Student: What is the target, and where does the antibody sit on it?

Tutor: It is a GreA/GreB family transcription elongation factor from an unclassified Bradyrhizobium, possibly a single domain. The site is a largely hydrophobic patch of loops, helices and strands, with some polar residues. All structures and binding effects here are computed, and none are measured.

Student: The target sequence is: MTDENNLEGVIRMGSRVTYRDDETGASREIVLVYPHEANIELNRVSVLTPVGAALIGLSPGQRIDFETPHKRTRGLTVLAVSE

The starting antibody Fv, numbered sequentially along each chain, is: VH: QVQLQESGPGLVKPSETLSLTCTVSGGSISSRLTSWGWIRQPPGKGLEWIGSIVDRGSTSYNPSLKSRVTISVDTSKNQFSLKMNSMTAADTAVYYCARERFILLTSGGRRMVYAIDYWGQGTLVTVSS VL: QSALTQPPSVSGAPGQRVAISCTGSSANIGAGEYVHWYQQLPRTAPKLLIYGASYRPSGVPDRFSGSQSGTSASLVITGLQPEDEADYFCQSYDISLNALVFGTGTKVTVL

A model of the two together, with the target as the first chain:
């Protein structure tokens, strides 16, 4: 079984992700995209951003810390993933 | 191991269209977190990124070249291609195809890098009458 | 037109240390985008030498090292050897251009 074919529910390029910012409690929904496809107004977030890099490979219920561009550590929790 | 091979004419007349193809072997063009790019280097000069394409056809282009460049992919042939219109003598260069990878760095927090990990041998394209 | 600037040349004797700077802007290195380095031996294609500022691919000797801070990056070669004579290019992503950008290139000469 290849990892690519058995990754249902795992965040990958193109996933629609709902996550919670653990500091504020706010939820956000984004689509994870390649850099040239990014669009803030459409919530399309590049994999090169700290948030995008933190999310890739995670599944609902998982939490991870990441470093913002301003060198602050932030936490997020994955709430939902869809294609 | 992945190998990249450029093919196409080495001589193009001014105002005509350059057409190059890159054949990918030893791996699939449909790989995730991968884009496929074209870079050029005028003789004795530096490197200029032309553009890239992902397997689903989404393209990214150098803004300075975008008006005359088209990159396409043919996944059934494991190939991607460059067309560049309105060639001039300034476009004389070695043209490289390349594999570009998105690599997750996990030490010290998660960050993604976007680097060229494989280059073709290059093909010289001369623009001359 | 280059978003990243490098010295045109550096030189050193065998065994010495040379350093190559790569100066960018707030739109690339200063935005937190990582720098990669490529070695181009005479009449050959470039080869990935350093990625993610400081990581070496398999097969690259540990005498090559990299770092970045602020809007700049550096490639250091210690124990300089004759086979290190080449052109070296830095490369990053520029968020304002939505483009991969290369440095101006540095020729390393071994005396």
């Amino acid at each position: 079984m290849t990892d690519e074919n058995n990754l249902e529910g795992v965040i990958r390029m193109g996933s629609r992700v709902t996550y919670r910012d653990d500091e504020t409690g706010a939820s956000r929904e984004i689509v994870l995209v390649y850099p040239h496809e990014a669009n803030i107004e459409l919530n399309r977030v590049s994999v090169l951003t700290p948030v995008g890099a933190a999310l890739i490979g995670l599944s609902p219920g998982q939490r991870i810390d990441f470093e913002t561009p301003h060198k602050r550590t932030r936490g997020l929790t994955v709430l939902a993933v869809s294609e | 191991q992945v190998q990249l091979q450029e093919s196409g004419p080495g001589l193009v007349k001014p105002s005509e269209t350059l057409s190059l193809t890159c054949t990918v072997s030893g791996g699939s063009i449909s790989s995730r977190l991968t884009s496929w790019g074209w870079i050029r280097q005028p003789p004795g000069k530096g490197l200029e990124w032309i553009g890239s394409i992902v397997d689903r056809g989404s393209t990214s282009y150098n803004p300075s070249l975008k008006s005359r460049v088209t990159i396409s992919v043919d996944t059934s042939k494991n190939q991607f291609s460059l067309k560049m219109n309105s060639m001039t003598a300034a476009d004389t260069a070695v043209y490289y195809c390349a594999r570009e990878r998105f690599i997750l760095l996990t030490s010290g927090g998660r960050r993604m890098v976007y680097a060229i990990d494989y280059w073709g041998q290059g093909t010289l394209v001369t623009v001359s009458s | 037109q280059s978003a990243l600037t490098q010295p045109p040349s550096v030189s050193g004797a065998p065994g010495q240390r040379v350093a190559i700077s790569c100066t960018g802007s707030s739109a690339n290195i200063g935005a937190g985008e990582y720098v990669h380095w490529y070695q181009q031996l005479p009449r050959t294609a470039p080869k990935l030498l350093i990625y993610g500022a400081s990581y070496r691919p398999s097969g690259v000797p540990d005498r090559f090292s990299g770092s970045q801070s602020g809007t700049s990056a550096s490639l250091v070669i210690t124990g300089l050897q004759p086979e290190d004579e080449a052109d070296y290019f830095c490369q990053s992503y520029d968020i304002s251009l939505n483009a991969l950008v290369f440095g101006t290139g540095t020729k390393v000469t071994v005396l």

What does heavy-chain R56S do?

Tutor: R56, in CDR-H2, lies against target Y34 and forms a salt bridge with target E37. Predicted affinity is about the same with serine, which only grazes E37, so the salt bridge seems dispensable. We keep the starting design.

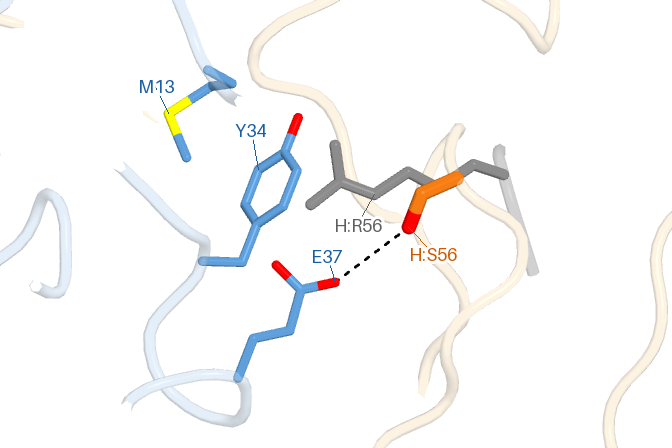
Heavy-chain R56S near target M13, Y34 and E37, with the old side chain gray, the new one orange and target residues blue. In every panel, a dashed line is a polar contact in that particular model; a bond that most other predictions lack is treated as absent in the text.

Student: And heavy-chain L104F?

Tutor: This CDR-H3 leucine brushes target A53 and I56. The mutant is far inferior by the score and is dropped. It has no reliable modelled pose, so lack of room for the ring is only a guess.

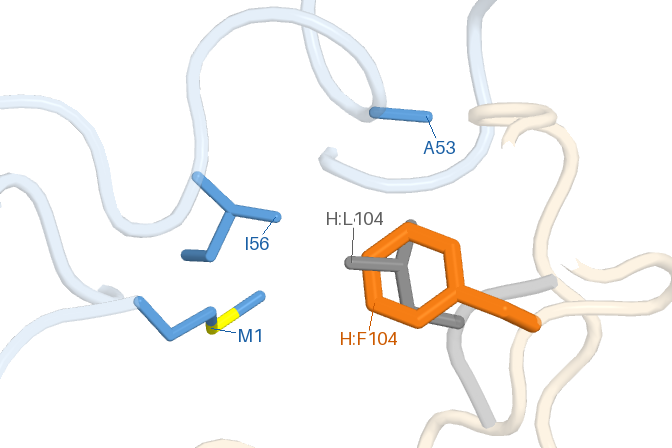
Heavy-chain L104F with target M1, A53 and I56.

Student: What about heavy-chain G108L, in the same loop?

Tutor: The glycine makes only glancing contact with target E67. Predicted binding hardly changes, and the mutation is not kept. Leucine is just as peripheral, probably with little to grip, while heavy-chain R56 loses its packing on target Y34.

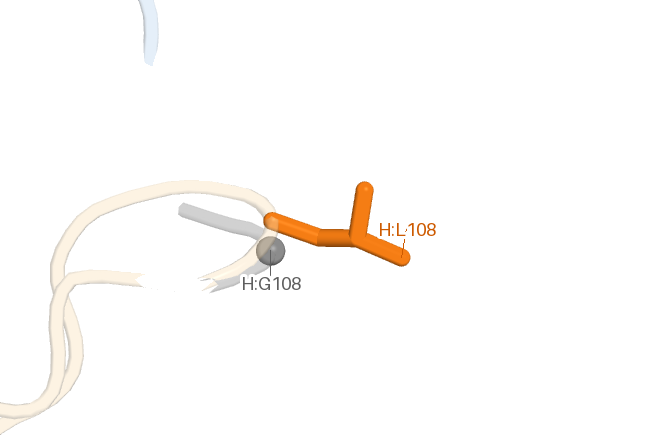
Heavy-chain G108L, with no target residue near enough to draw.

Student: How does light-chain E33L fare?

Tutor: E33, in CDR-L1, sits at the fringe of target L48. Predicted affinity increases, making this the best design so far. Leucine's contact is also light, so the benefit may come from removing a charge beside a hydrophobic residue.

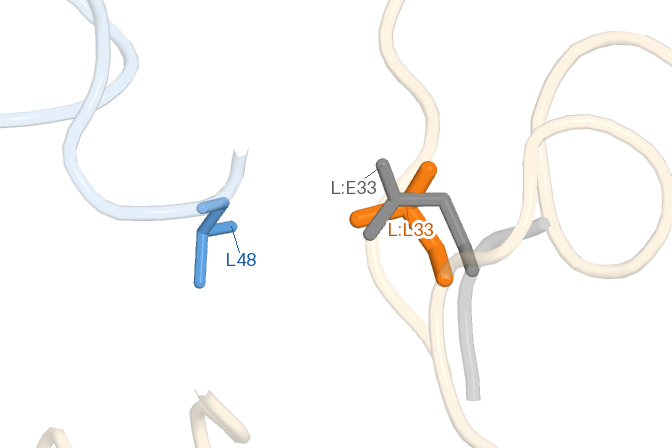
Light-chain E33L beside target L48.

Student: Suppose we add heavy-chain Y114Q.

Tutor: This CDR-H3 tyrosine rests on target L48. The mutation is predicted to diminish binding, so tyrosine stays. Glutamine merely skims target P35 and L48, probably covering them less well than a ring. Heavy-chain R110 and R111 gain packing on target A53 and P50 respectively, but heavy-chain L104 loses it on target I56.

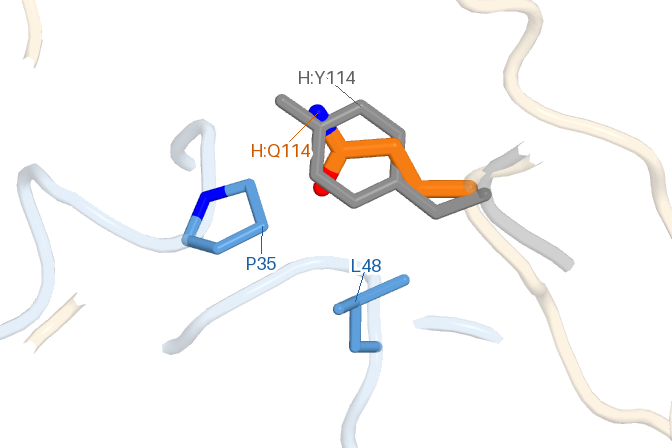
Heavy-chain Y114Q with target P35 and L48.

Student: What happens with heavy-chain S60A?

Tutor: S60, in CDR-H2, lies against target H36. Alanine is computed to be favorable and joins light-chain E33L in the best design so far. It keeps the same contact, perhaps without the cost of partly burying a hydroxyl.

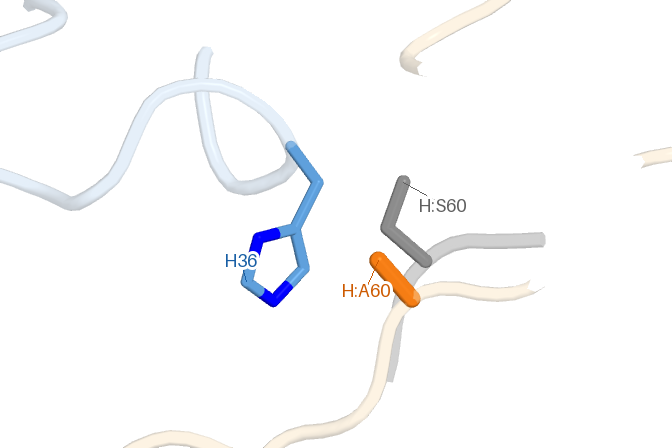
Heavy-chain S60A beside target H36.

Student: And heavy-chain R56Y?

Tutor: In the current model, R56 only brushes target M13 and G14. The mutant is about level by the score, so arginine remains. Tyrosine meets target Y34 and hydrogen-bonds to E37. Heavy-chain Y114 gains packing on target P35, while heavy-chain M112 loses it on target I56. With serine also neutral, this position looks tolerant.

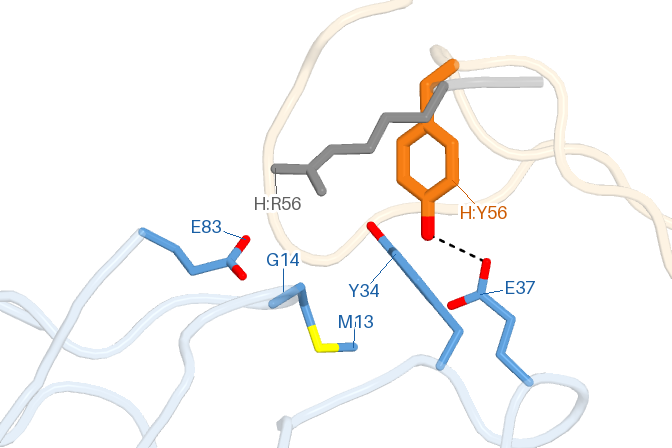
Heavy-chain R56Y with target M13, G14, Y34, E37 and E83.

Student: Does light-chain N98Q change anything?

Tutor: N98, in CDR-L3, lightly touches target P35 and H36. Predicted affinity is essentially unchanged, and we keep asparagine. The longer amide grazes the same pair, apparently finding nothing new.

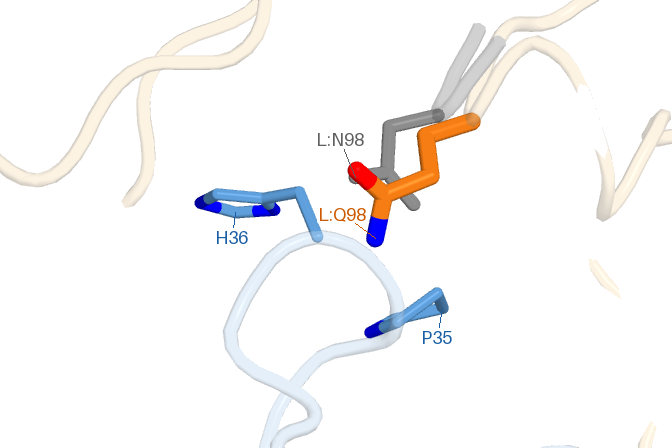
Light-chain N98Q near target P35 and H36.

Student: What about heavy-chain V54I?

Tutor: V54, in CDR-H2, nestles against target Y34 and H36. Predicted affinity is much lower, so the mutation is set aside. Isoleucine retains Y34 but loses H36. Its extra carbon on a branched side chain may be awkwardly placed between these rings.

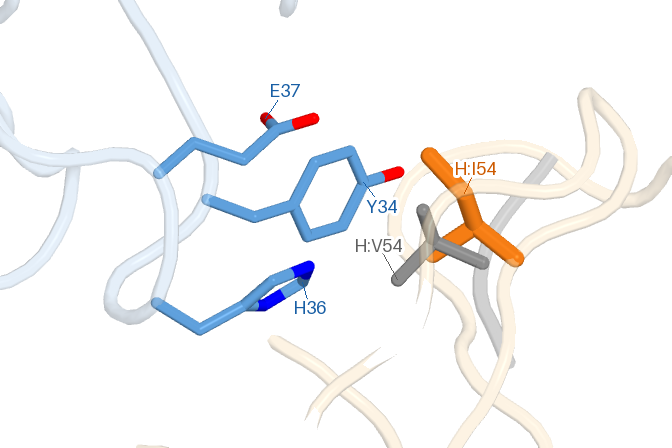
Heavy-chain V54I with target Y34, H36 and E37.

Student: And nearby, heavy-chain S58D?

Tutor: The serine hydrogen-bonds to target H36 and E37. Aspartate is computed to be strongly unfavorable and is discarded. Those bonds vanish, and its negative charge lands near E37, which probably repels it.

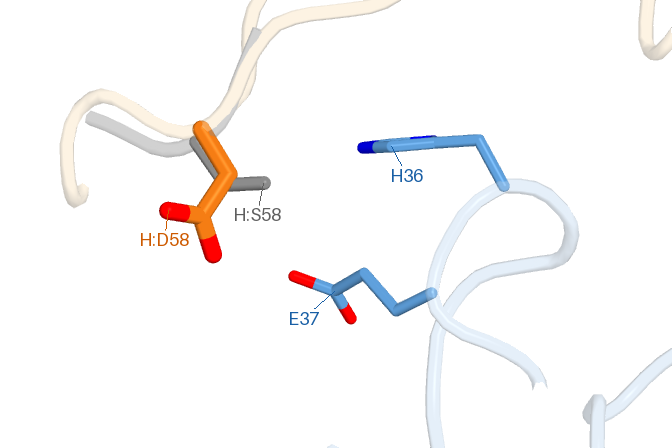
Heavy-chain S58D beside target H36 and E37.

Student: How about heavy-chain D55M?

Tutor: D55, also in CDR-H2, forms a hydrogen bond with target Y34. Predicted affinity decreases, so aspartate stays. Methionine makes no lasting target contact, suggesting that the polar bond is worth more here than hydrophobic bulk.

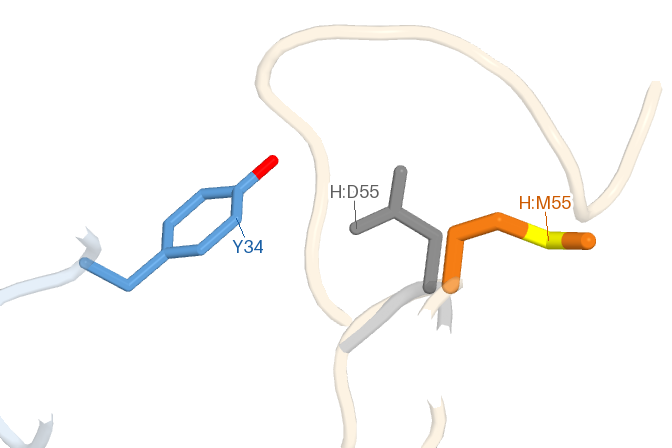
Heavy-chain D55M near target Y34.

Student: What does heavy-chain M112F do?

Tutor: This CDR-H3 methionine fits against target V47, L48 and I56. The mutation is predicted to diminish binding sharply and is not adopted. No dependable pose emerges to explain why, though a rigid ring may not fit where a flexible chain does.

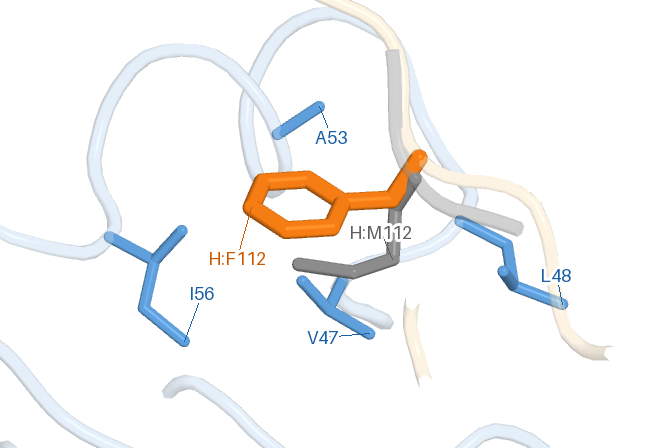
Heavy-chain M112F with target V47, L48, A53 and I56.

Student: And light-chain Y93Q?

Tutor: Y93, in CDR-L3, covers target P35 and L48. With glutamine, predicted affinity is far lower, so we retain tyrosine. Both contacts become marginal. Heavy-chain L104 and M112 also lose packing on target I56, as does light-chain L33 on target L48, so the ring may support the surrounding interface.

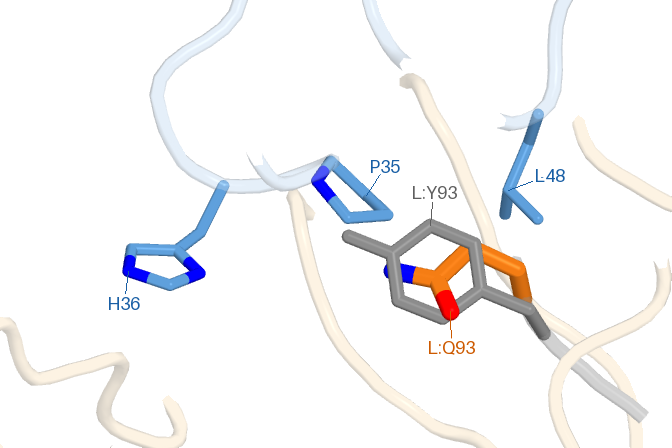
Light-chain Y93Q with target P35, H36 and L48.

Student: What comes of heavy-chain A60Y?

Tutor: The alanine sits against target H36. Tyrosine is far inferior by the score, and alanine stays. The pose is too uncertain to read, but since serine and alanine both fit, space is probably tight.

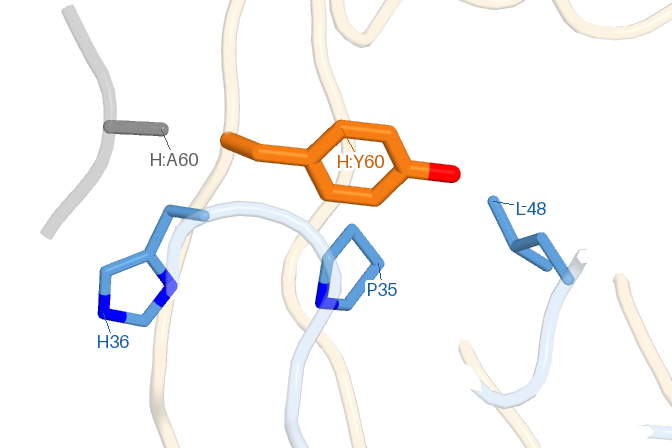
Heavy-chain A60Y with target P35, H36 and L48.

Student: And heavy-chain V54F?

Tutor: Valine still contacts target Y34 and H36. Phenylalanine is predicted to boost binding and is carried forward. It holds both contacts. Heavy-chain L33 gains a backbone hydrogen bond to target Y34, and heavy-chain R56 now lies against target M13, although heavy-chain L104 loses packing on target I56. Given the isoleucine result, shape seems to matter more than size: a flat ring may suit these aromatic neighbors.

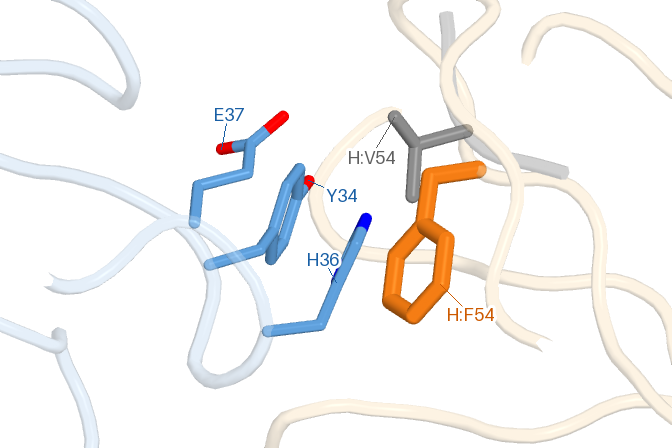
Heavy-chain V54F with target Y34, H36 and E37.

Student: Which design is best overall?

Tutor: The one combining light-chain E33L with heavy-chain S60A and V54F. Its predicted affinity is far higher than at the start, and its interface is modelled with confidence.

Its sequence is: VH: QVQLQESGPGLVKPSETLSLTCTVSGGSISSRLTSWGWIRQPPGKGLEWIGSIFDRGSTAYNPSLKSRVTISVDTSKNQFSLKMNSMTAADTAVYYCARERFILLTSGGRRMVYAIDYWGQGTLVTVSS VL: QSALTQPPSVSGAPGQRVAISCTGSSANIGAGLYVHWYQQLPRTAPKLLIYGASYRPSGVPDRFSGSQSGTSASLVITGLQPEDEADYFCQSYDISLNALVFGTGTKVTVL

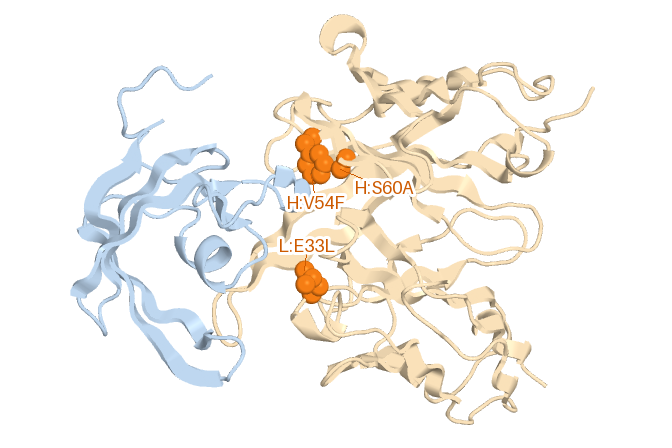
The final complex, with the target pale blue, the binder pale orange and side chains that differ from the start as orange spheres.

Student: So what does this target want from a binder?

Tutor: The predictions favor hydrophobic cover for target P35, V47, L48 and I56: tyrosines at light-chain 93 and heavy-chain 114, methionine at heavy-chain 112, and leucine rather than glutamate at light-chain 33. Heavy-chain F102 also covers this patch, and heavy-chain R110 hydrogen-bonds to the backbone of target A53, A54 and I56, though no mutant tests either.

Around target Y34, H36 and E37, they favor phenylalanine at heavy-chain 54, a small alanine at 60, and the hydrogen-bonding D55 and S58. Heavy-chain 56 and 108 and light-chain 98 tolerate the changes tried. The predictions argue against negative charge beside target E37, glutamine in place of the two tyrosines, isoleucine at heavy-chain 54, and aromatic rings at heavy-chain 60, 104 or 112.